Q: Which surface does this nanobody cover on its target, a SEC-C motif-containing protein from Intrasporangiaceae?

Target: MTAEQGCRCGADAPFAAHCEPLLDGEPAATAEALMRSRYTAYALLQQGDSRAAAHLWRTWHPRTRPATVEPSPGLRWTGLTVRGSSGGDDDATGQVRFVAAWEIGEGATRQHGELAETADFVRRGGRWVYLEGRAD

Starting nanobody: EVQLVESGGGLVQAGGSLRLSCVASGITLRFRIMAWYRQPPGNERDWVATIIRSSTSYADSVKGRFTVSRDNAKNTLYLQMNSLEPEDTATYYCWDNTKQIWGQGTLVTVSS

Structure prediction before any mutation:
């Protein structure tokens, strides 16, 4: 993907102008923006990006987050479609419904599928964080 | 030490059902990517089903007939196999993505 073709999260804007500022620490303006940046972070985590794990950790609600954020061997996130969202400037909570395509491994043992999730977000200290998700 | 132990295999007639279990020790299954594979006699190991987060996915050959699930309280992964066909005959293996480990397998034989 070149900078002119868009962000991994499917937004019609380059990575450098869309998700990268959020990975670098800027607060997300909406729950959807955070969710897209988290998807991009998951994808880059699998490629060794040094910011990705920290971004996922910092944007995860302390009540629900795992002890560590680690790459999943061989996992690739291959596309994101957002089906609907809420959570803007005046909201304390938000929701994002999405489908994320994935694959693991190569060749004859390759696995593949789609993660369809409704993800809940809350605002803490003026910043959006991911709370938890459930099967759509 | 991390171990995955499959059970529930056996001989079943075509059209029948079996439920396989994979009990994990040394790891906690919650949040993990887990899968079932199978190896038919004389053939390569084939992907069957994967559970990732809240979602499940299946190879085309088993879709609609097999269901993967897990019980976090029992630290156990399941494969419910319905409408079994002779082509489902294989040794079935549980797999953990994080540690890249396999169980020892459980043999399923589907007779016509």
């Amino acid at each position: 993907m070149t900078a002119e073709q868009g962000c991994r999260c499917g937004a019609d804007a380059p990575f450098a102008a869309h998700c990268e500022p959020l990975l670098d620490g800027e607060p997300a303006a909406t729950a959807e923006a955070l969710m897209r940046s988290r998807y991009t972070a998951y994808a880059l985590l699998q490629q060794g990006d040094s910011r990705a794990a920290a971004h996922l950790w910092r944007t995860w609600h302390p009540r629900t987050r795992p002890a560590t954020v680690e790459p999943s061997p061989g996992l690739r996130w291959t596309g994101l479609t957002v089906r609907g969202s809420s959570g803007g400037d005046d909201d304390a909570t938000g929701q994002v419904r999405f489908v994320a395509a994935w694959e693991i491994g190569e060749g004859a043992t390759r696995q593949h599928g789609e993660l369809a999730e409704t993800a809940d977000f809350v605002r803490r200290g003026g910043r959006w964080v991911y709370l938890e998700g459930r099967a759509d | 030490e991390v171990q995955l132990v499959e059970s529930g295999g056996g001989l079943v007639q075509a059209g029948g059902s079996l439920r396989l279990s994979c009990v994990a020790s040394g790891i906690t299954l919650r949040f993990r990517i887990m899968a079932w594979y199978r190896q038919p006699p004389g053939n390569e190991r084939d992907w069957v089903a994967t559970i990732i987060r809240s979602s499940t996915s299946y190879a085309d050959s088993v879709k609609g007939r097999f269901t993967v699930s897990r019980d976090n309280a029992k630290n156990t992964l399941y494969l419910q196999m319905n409408s079994l066909e002779p082509e489902d005959t294989a040794t079935y293996y549980c797999w953990d993505n994080t540690k890249q480990i396999w169980g020892q397998g459980t043999l399923v034989t589907v007779s016509s």

A: It covers strands bearing the target's W77, W102, I104, Q111 and L115, and the loop around S72 and P73. Numbering is sequential along each chain, with no antibody scheme. Every structure and outcome here is a model prediction, and experiments might disagree.

Q: Does predicted binding rise after S57G in the binder's CDR2?

A: No, it falls. Serine rests against the target's W102, whereas glycine only grazes W102, H112 and G113. The binder's S55 gains a hydrogen bond to W102, but its Y37 loses some contacts. Even a small side chain seems useful here.

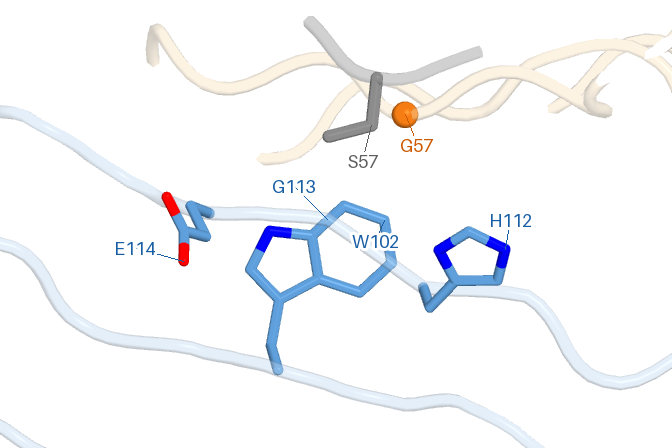
S57G beside target W102, H112, G113 and E114, with the old side chain gray, the new one orange and target residues blue. Here and below, any dashes link polar atoms that lie close in one sampled model; the text goes by what most predictions agree on, which may be fewer bonds.

Q: True or false: T50E with S55A, both in CDR2, would outperform the working design, still the starting sequence.

A: False, it is predicted to underperform. T50 touches the target's W102 and hydrogen-bonds to Q111. In a changed pose, glutamate instead meets S72 and bonds to the G74 backbone, while position 55 moves from the target's L115 to W102 and Q111. Neither mutation can be blamed alone.

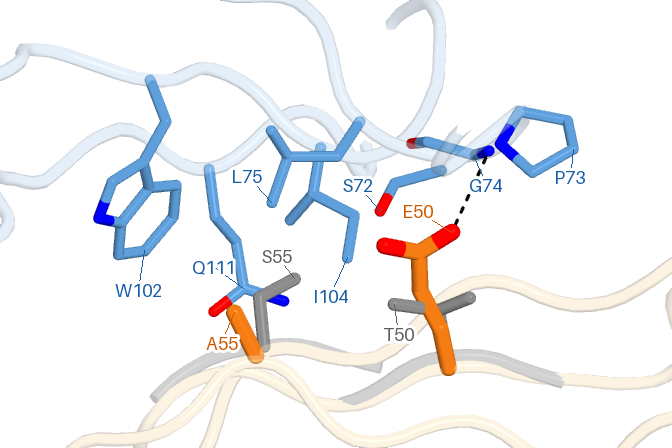
T50E and S55A near target S72, P73, G74, L75, W102, I104 and Q111, with the old binder laid onto the new pose.

Q: With S55Y and, in CDR3, N97G, is the binder expected to attach better?

A: No, less well. The pose changes, and tyrosine lies against the target's W102 and Q111 rather than L115. Glycine gives up asparagine's contact with S72 and its hydrogen bond to the P73 backbone. Either mutation could be responsible.

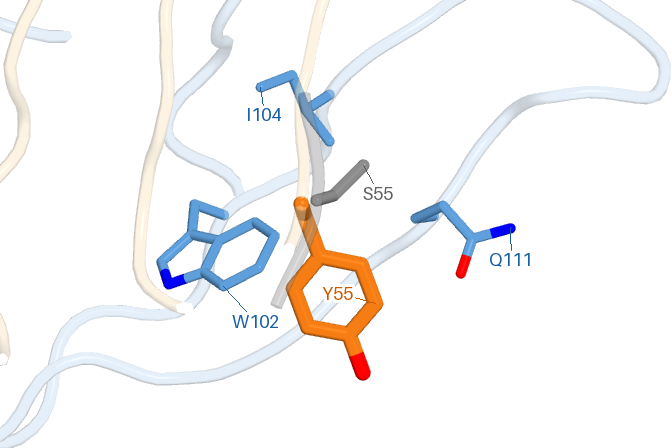
S55Y near target W102, I104 and Q111, with the old binder laid onto the new pose.

Q: Going by the predictions, would I regret ordering S55E?

A: Not really; binding is about unchanged. The binder sits differently, and position 55 trades the target's L115 for W102, I104 and Q111. The added charge finds no salt bridge.

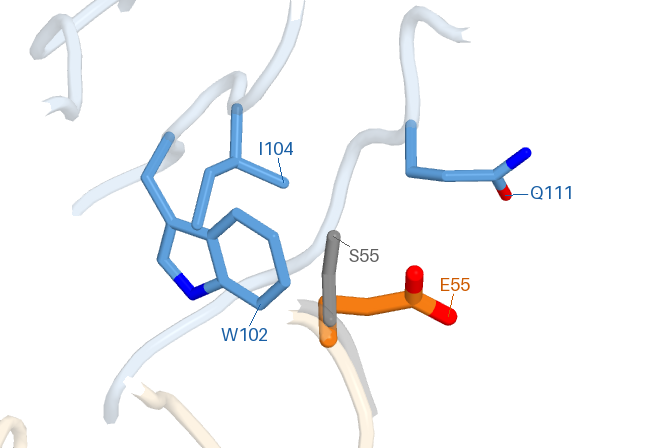
S55E near target W102, I104 and Q111, with the old binder laid onto the new pose.

Q: Does computed binding rise with the shorter acid, S55D?

A: No, it stays flat. Aspartate also leaves the target's L115 for W102, I104 and Q111 in an altered pose, so the acid's length appears to matter little.

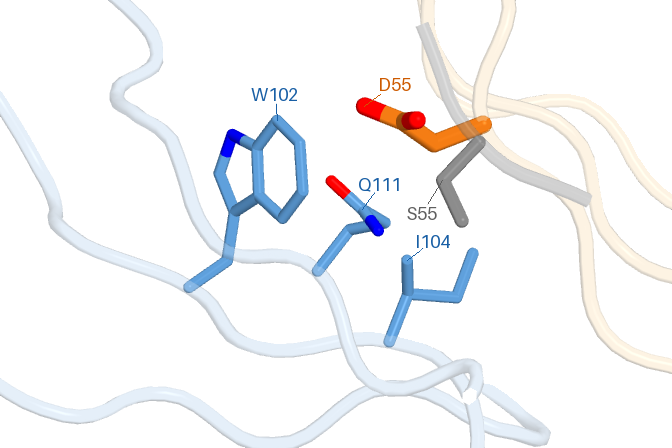
S55D near target W102, I104 and Q111, with the old binder laid onto the new pose.

Q: True or false: S55T would beat the working design.

A: False, the two are predicted to tie. Threonine keeps a hydroxyl and adds a methyl, yet makes the same switch of pose and target partners. Position 55 seems tolerant of polar side chains, though none of these helps.

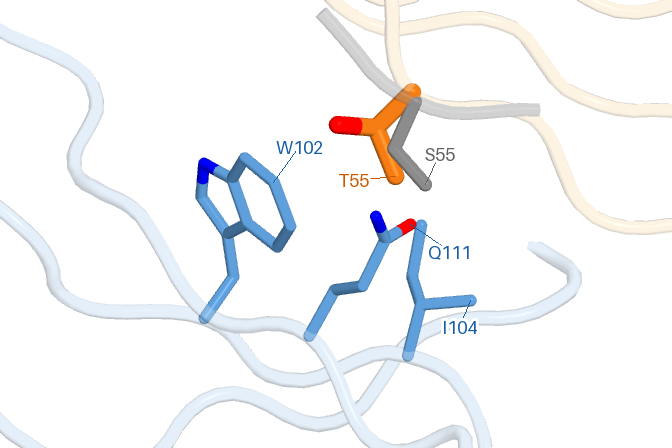
S55T near target W102, I104 and Q111, with the old binder laid onto the new pose.

Q: Does the modelled binder attach better after T50N?

A: No, far less well. Threonine's contacts with the target's W102 and Q111 vanish, and asparagine bonds to the P73 backbone in a different pose. Polarity alone apparently cannot replace threonine's compact, branched shape.

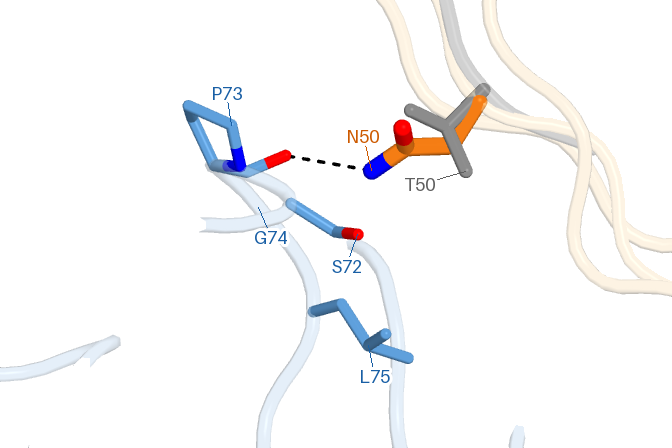
T50N near target S72, P73, G74 and L75, with the old binder laid onto the new pose.

Q: Is N97Y a mutation I'd regret ordering?

A: Not really; predicted binding is much the same. Asparagine reaches only the target's S72 and P73. Tyrosine touches Y42, Q46, P71, S72, L75 and W77, hydrogen-bonding to Q46 and W77. The pose changes too, so this broader local contact need not mean a better interface overall.

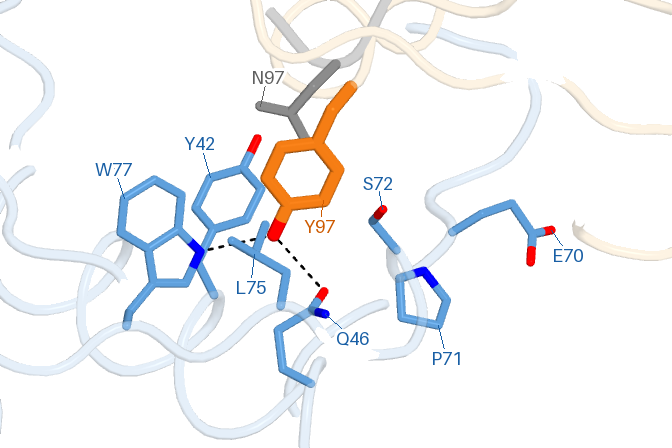
N97Y near target Y42, Q46, E70, P71, S72, L75 and W77, with the old binder laid onto the new pose.

Q: Does predicted binding rise after I52L in CDR2?

A: Yes, it rises, and this becomes the working design. Both side chains lie against the target's W77 and W102, but leucine branches farther from the backbone and may fit those rings better. The binder's I33 now reaches L75, and its S55 touches and hydrogen-bonds to W102. Its Y37 loses the same contacts as with S57G, so those seem dispensable.

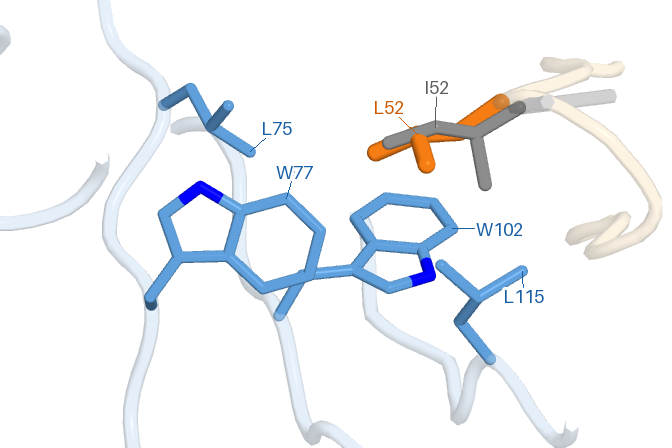
I52L beside target L75, W77, W102 and L115.

Q: True or false: adding T50M would outperform this working design.

A: False, it is predicted to underperform by a wide margin. Methionine still touches the target's W102 but loses the hydrogen bond to Q111, and the binder's S57 loses one to the H112 backbone. Hydrophobic contact alone seems insufficient.

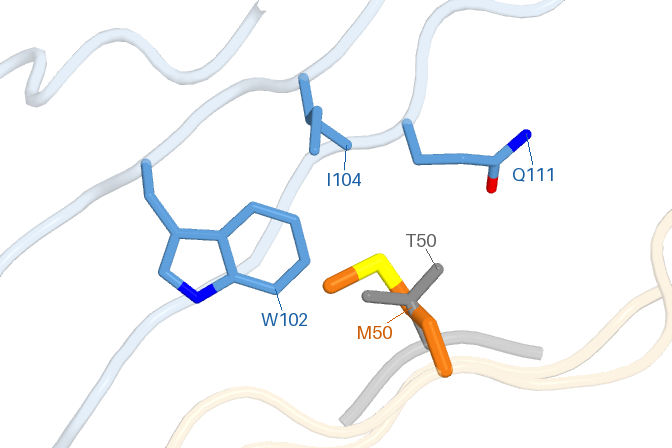
T50M beside target W102, I104 and Q111.

Q: Is attachment expected to be better with T50G?

A: No, much worse. Glycine makes no lasting contact, and the binder's S57 lets go of the target's W102 and H112. New bonds from the binder's W47 to Q111 and R30 to the T64 backbone do not compensate. Threonine probably suits this spot by packing and hydrogen-bonding at once.

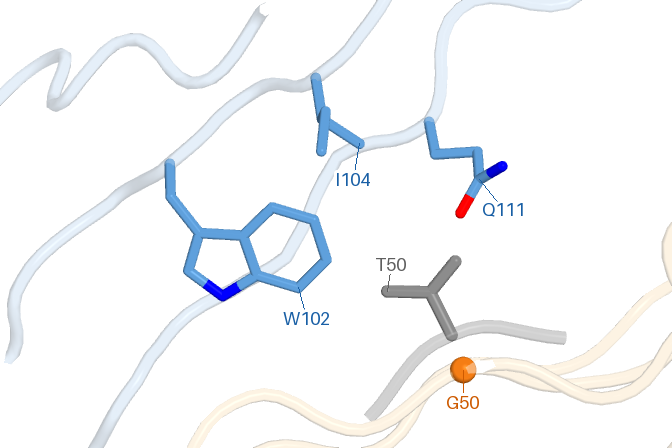
T50G beside target W102, I104 and Q111.

Q: Would I regret ordering L52F?

A: Probably; predicted binding gets far worse. Phenylalanine keeps the target's W77 and W102 and adds L75 and L115. However, the binder's T50 and S57 come off W102, and its S55 off L115. The bulky ring may be propping its neighbours away.

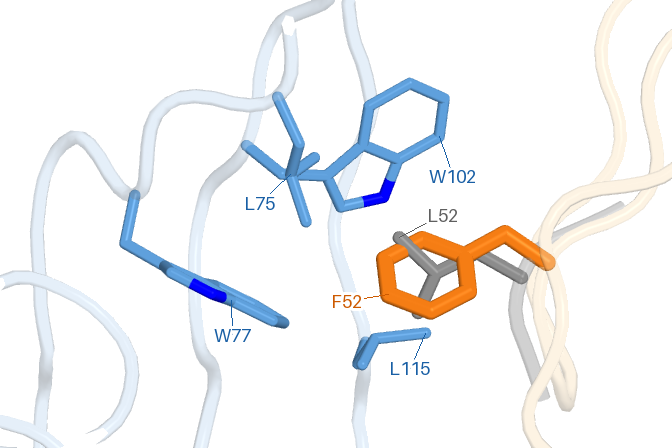
L52F beside target L75, W77, W102 and L115.

Q: Does computed binding rise with L52S plus T98N in CDR3?

A: No, it falls sharply. In the working design, L52 meets the target's two tryptophans and T98 touches E70. The variant cannot be placed reliably, so its contacts are unknown. Losing leucine's hydrophobic surface is a plausible cause, but T98N may contribute.

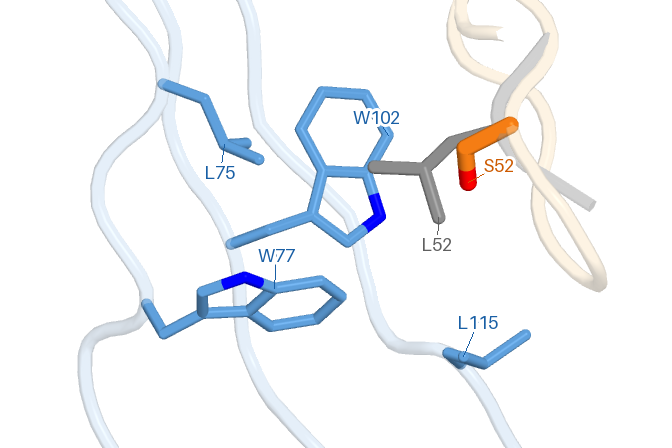
L52S near target L75, W77, W102 and L115, with the variant laid onto the earlier design's pose.

Q: True or false: T28D with R32Y, both in CDR1, would outperform the working design.

A: True, it is predicted to, and both mutations carry forward. Their own contacts explain little: position 28 has no stable partner before or after, and tyrosine only brushes the target's T68 and E70, where arginine brushed E70. Elsewhere, the binder's F31 gains contact with R65, its W47 bonds to Q111, and its N97 swaps packing for a hydrogen bond at S72. The effect may be indirect, and neither mutation can be credited alone.

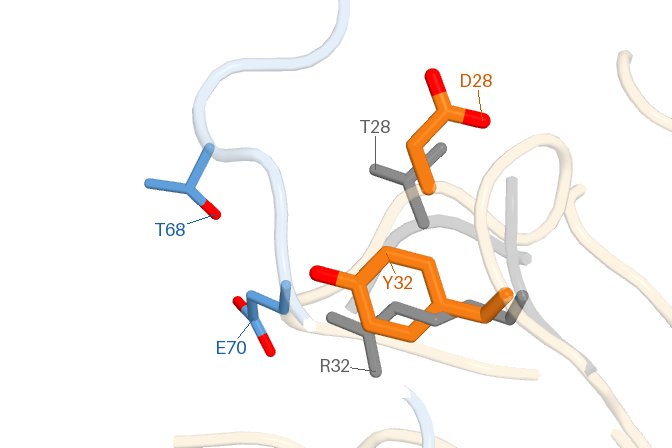
R32Y and T28D, with target T68 and E70.

Q: Does the modelled binder attach better after I33L in CDR1?

A: No, less well. Isoleucine spans the target's L75 and I104, while leucine keeps only I104. The binder's F31 loses R65 and its T98 loses S72, despite new contacts from its R30, Y32 and L52. The swap that helps at 52 hurts here, suggesting that branching must match each site.

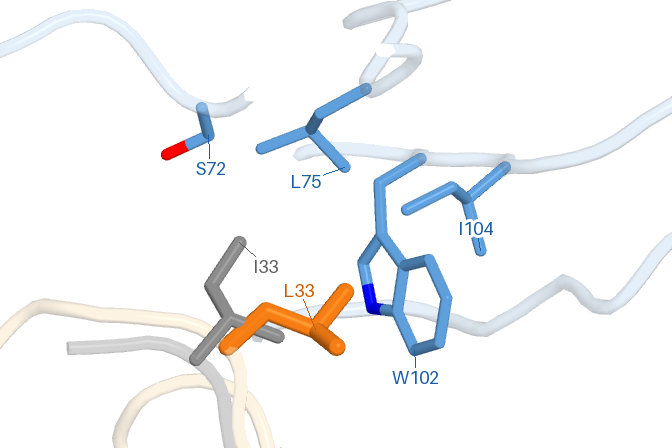
I33L beside target S72, L75, W102 and I104.

Q: Would I regret ordering F31A with Y32I in CDR1?

A: Probably; predicted binding gets worse. F31 lies against the target's W60, R65 and P66, and neither replacement holds a contact. The binder's W47 and N97 also lose their bonds to Q111 and S72. Removing the phenylalanine ring is a likely cause, though the two mutations are not separated.

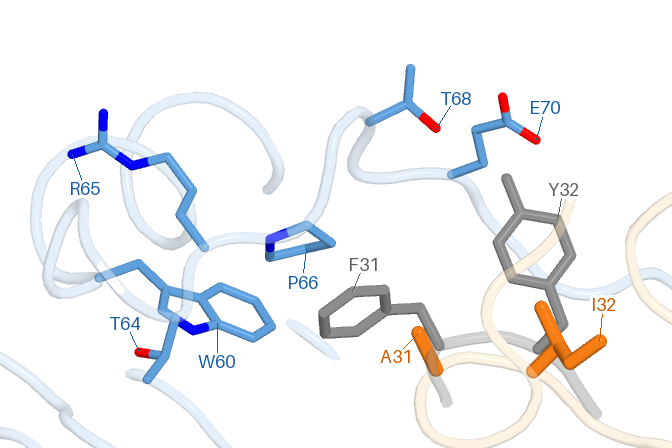
F31A and Y32I near target W60, T64, R65, P66, T68 and E70.

Q: Which design is best overall?

A: The one carrying T28D, R32Y and I52L. It is predicted to bind far better than the start, with a confidently modelled interface.

Final nanobody: EVQLVESGGGLVQAGGSLRLSCVASGIDLRFYIMAWYRQPPGNERDWVATILRSSTSYADSVKGRFTVSRDNAKNTLYLQMNSLEPEDTATYYCWDNTKQIWGQGTLVTVSS

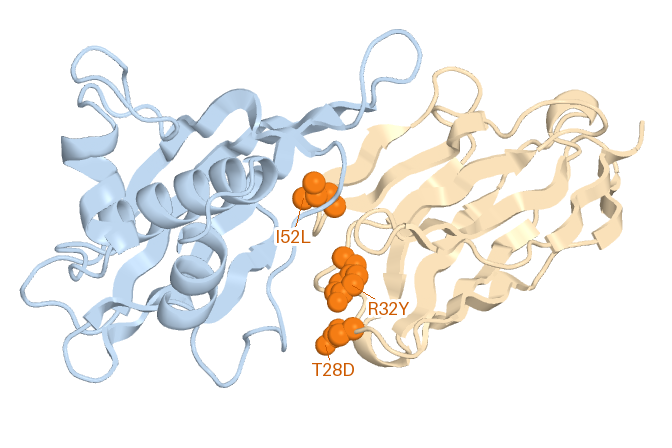
The final complex, with the target pale blue, the binder pale orange and side chains that differ from the start as orange spheres.

Q: What does this target want from a binder?

A: The predictions favor a closely fitted CDR2 around the target's W102: threonine at 50 to pack and bond to Q111, leucine at 52 against W77 and W102, and serine rather than glycine at 57. Position 55 accepts several polar residues. In CDR1, they favor isoleucine at 33 across L75 and I104, probably an aromatic ring at 31, and D28 with Y32 as a pair.

Polar contacts complete the modelled interface. The binder's R53 and K99, neither of them varied, form salt bridges with the target's E117 and E70, while its N97 and T98 hydrogen-bond to S72.

The predictions argue against replacing T50, putting phenylalanine at 52, and treating leucine and isoleucine as interchangeable. Extra contacts from one large side chain are a poor guide, since its neighbours may lose theirs.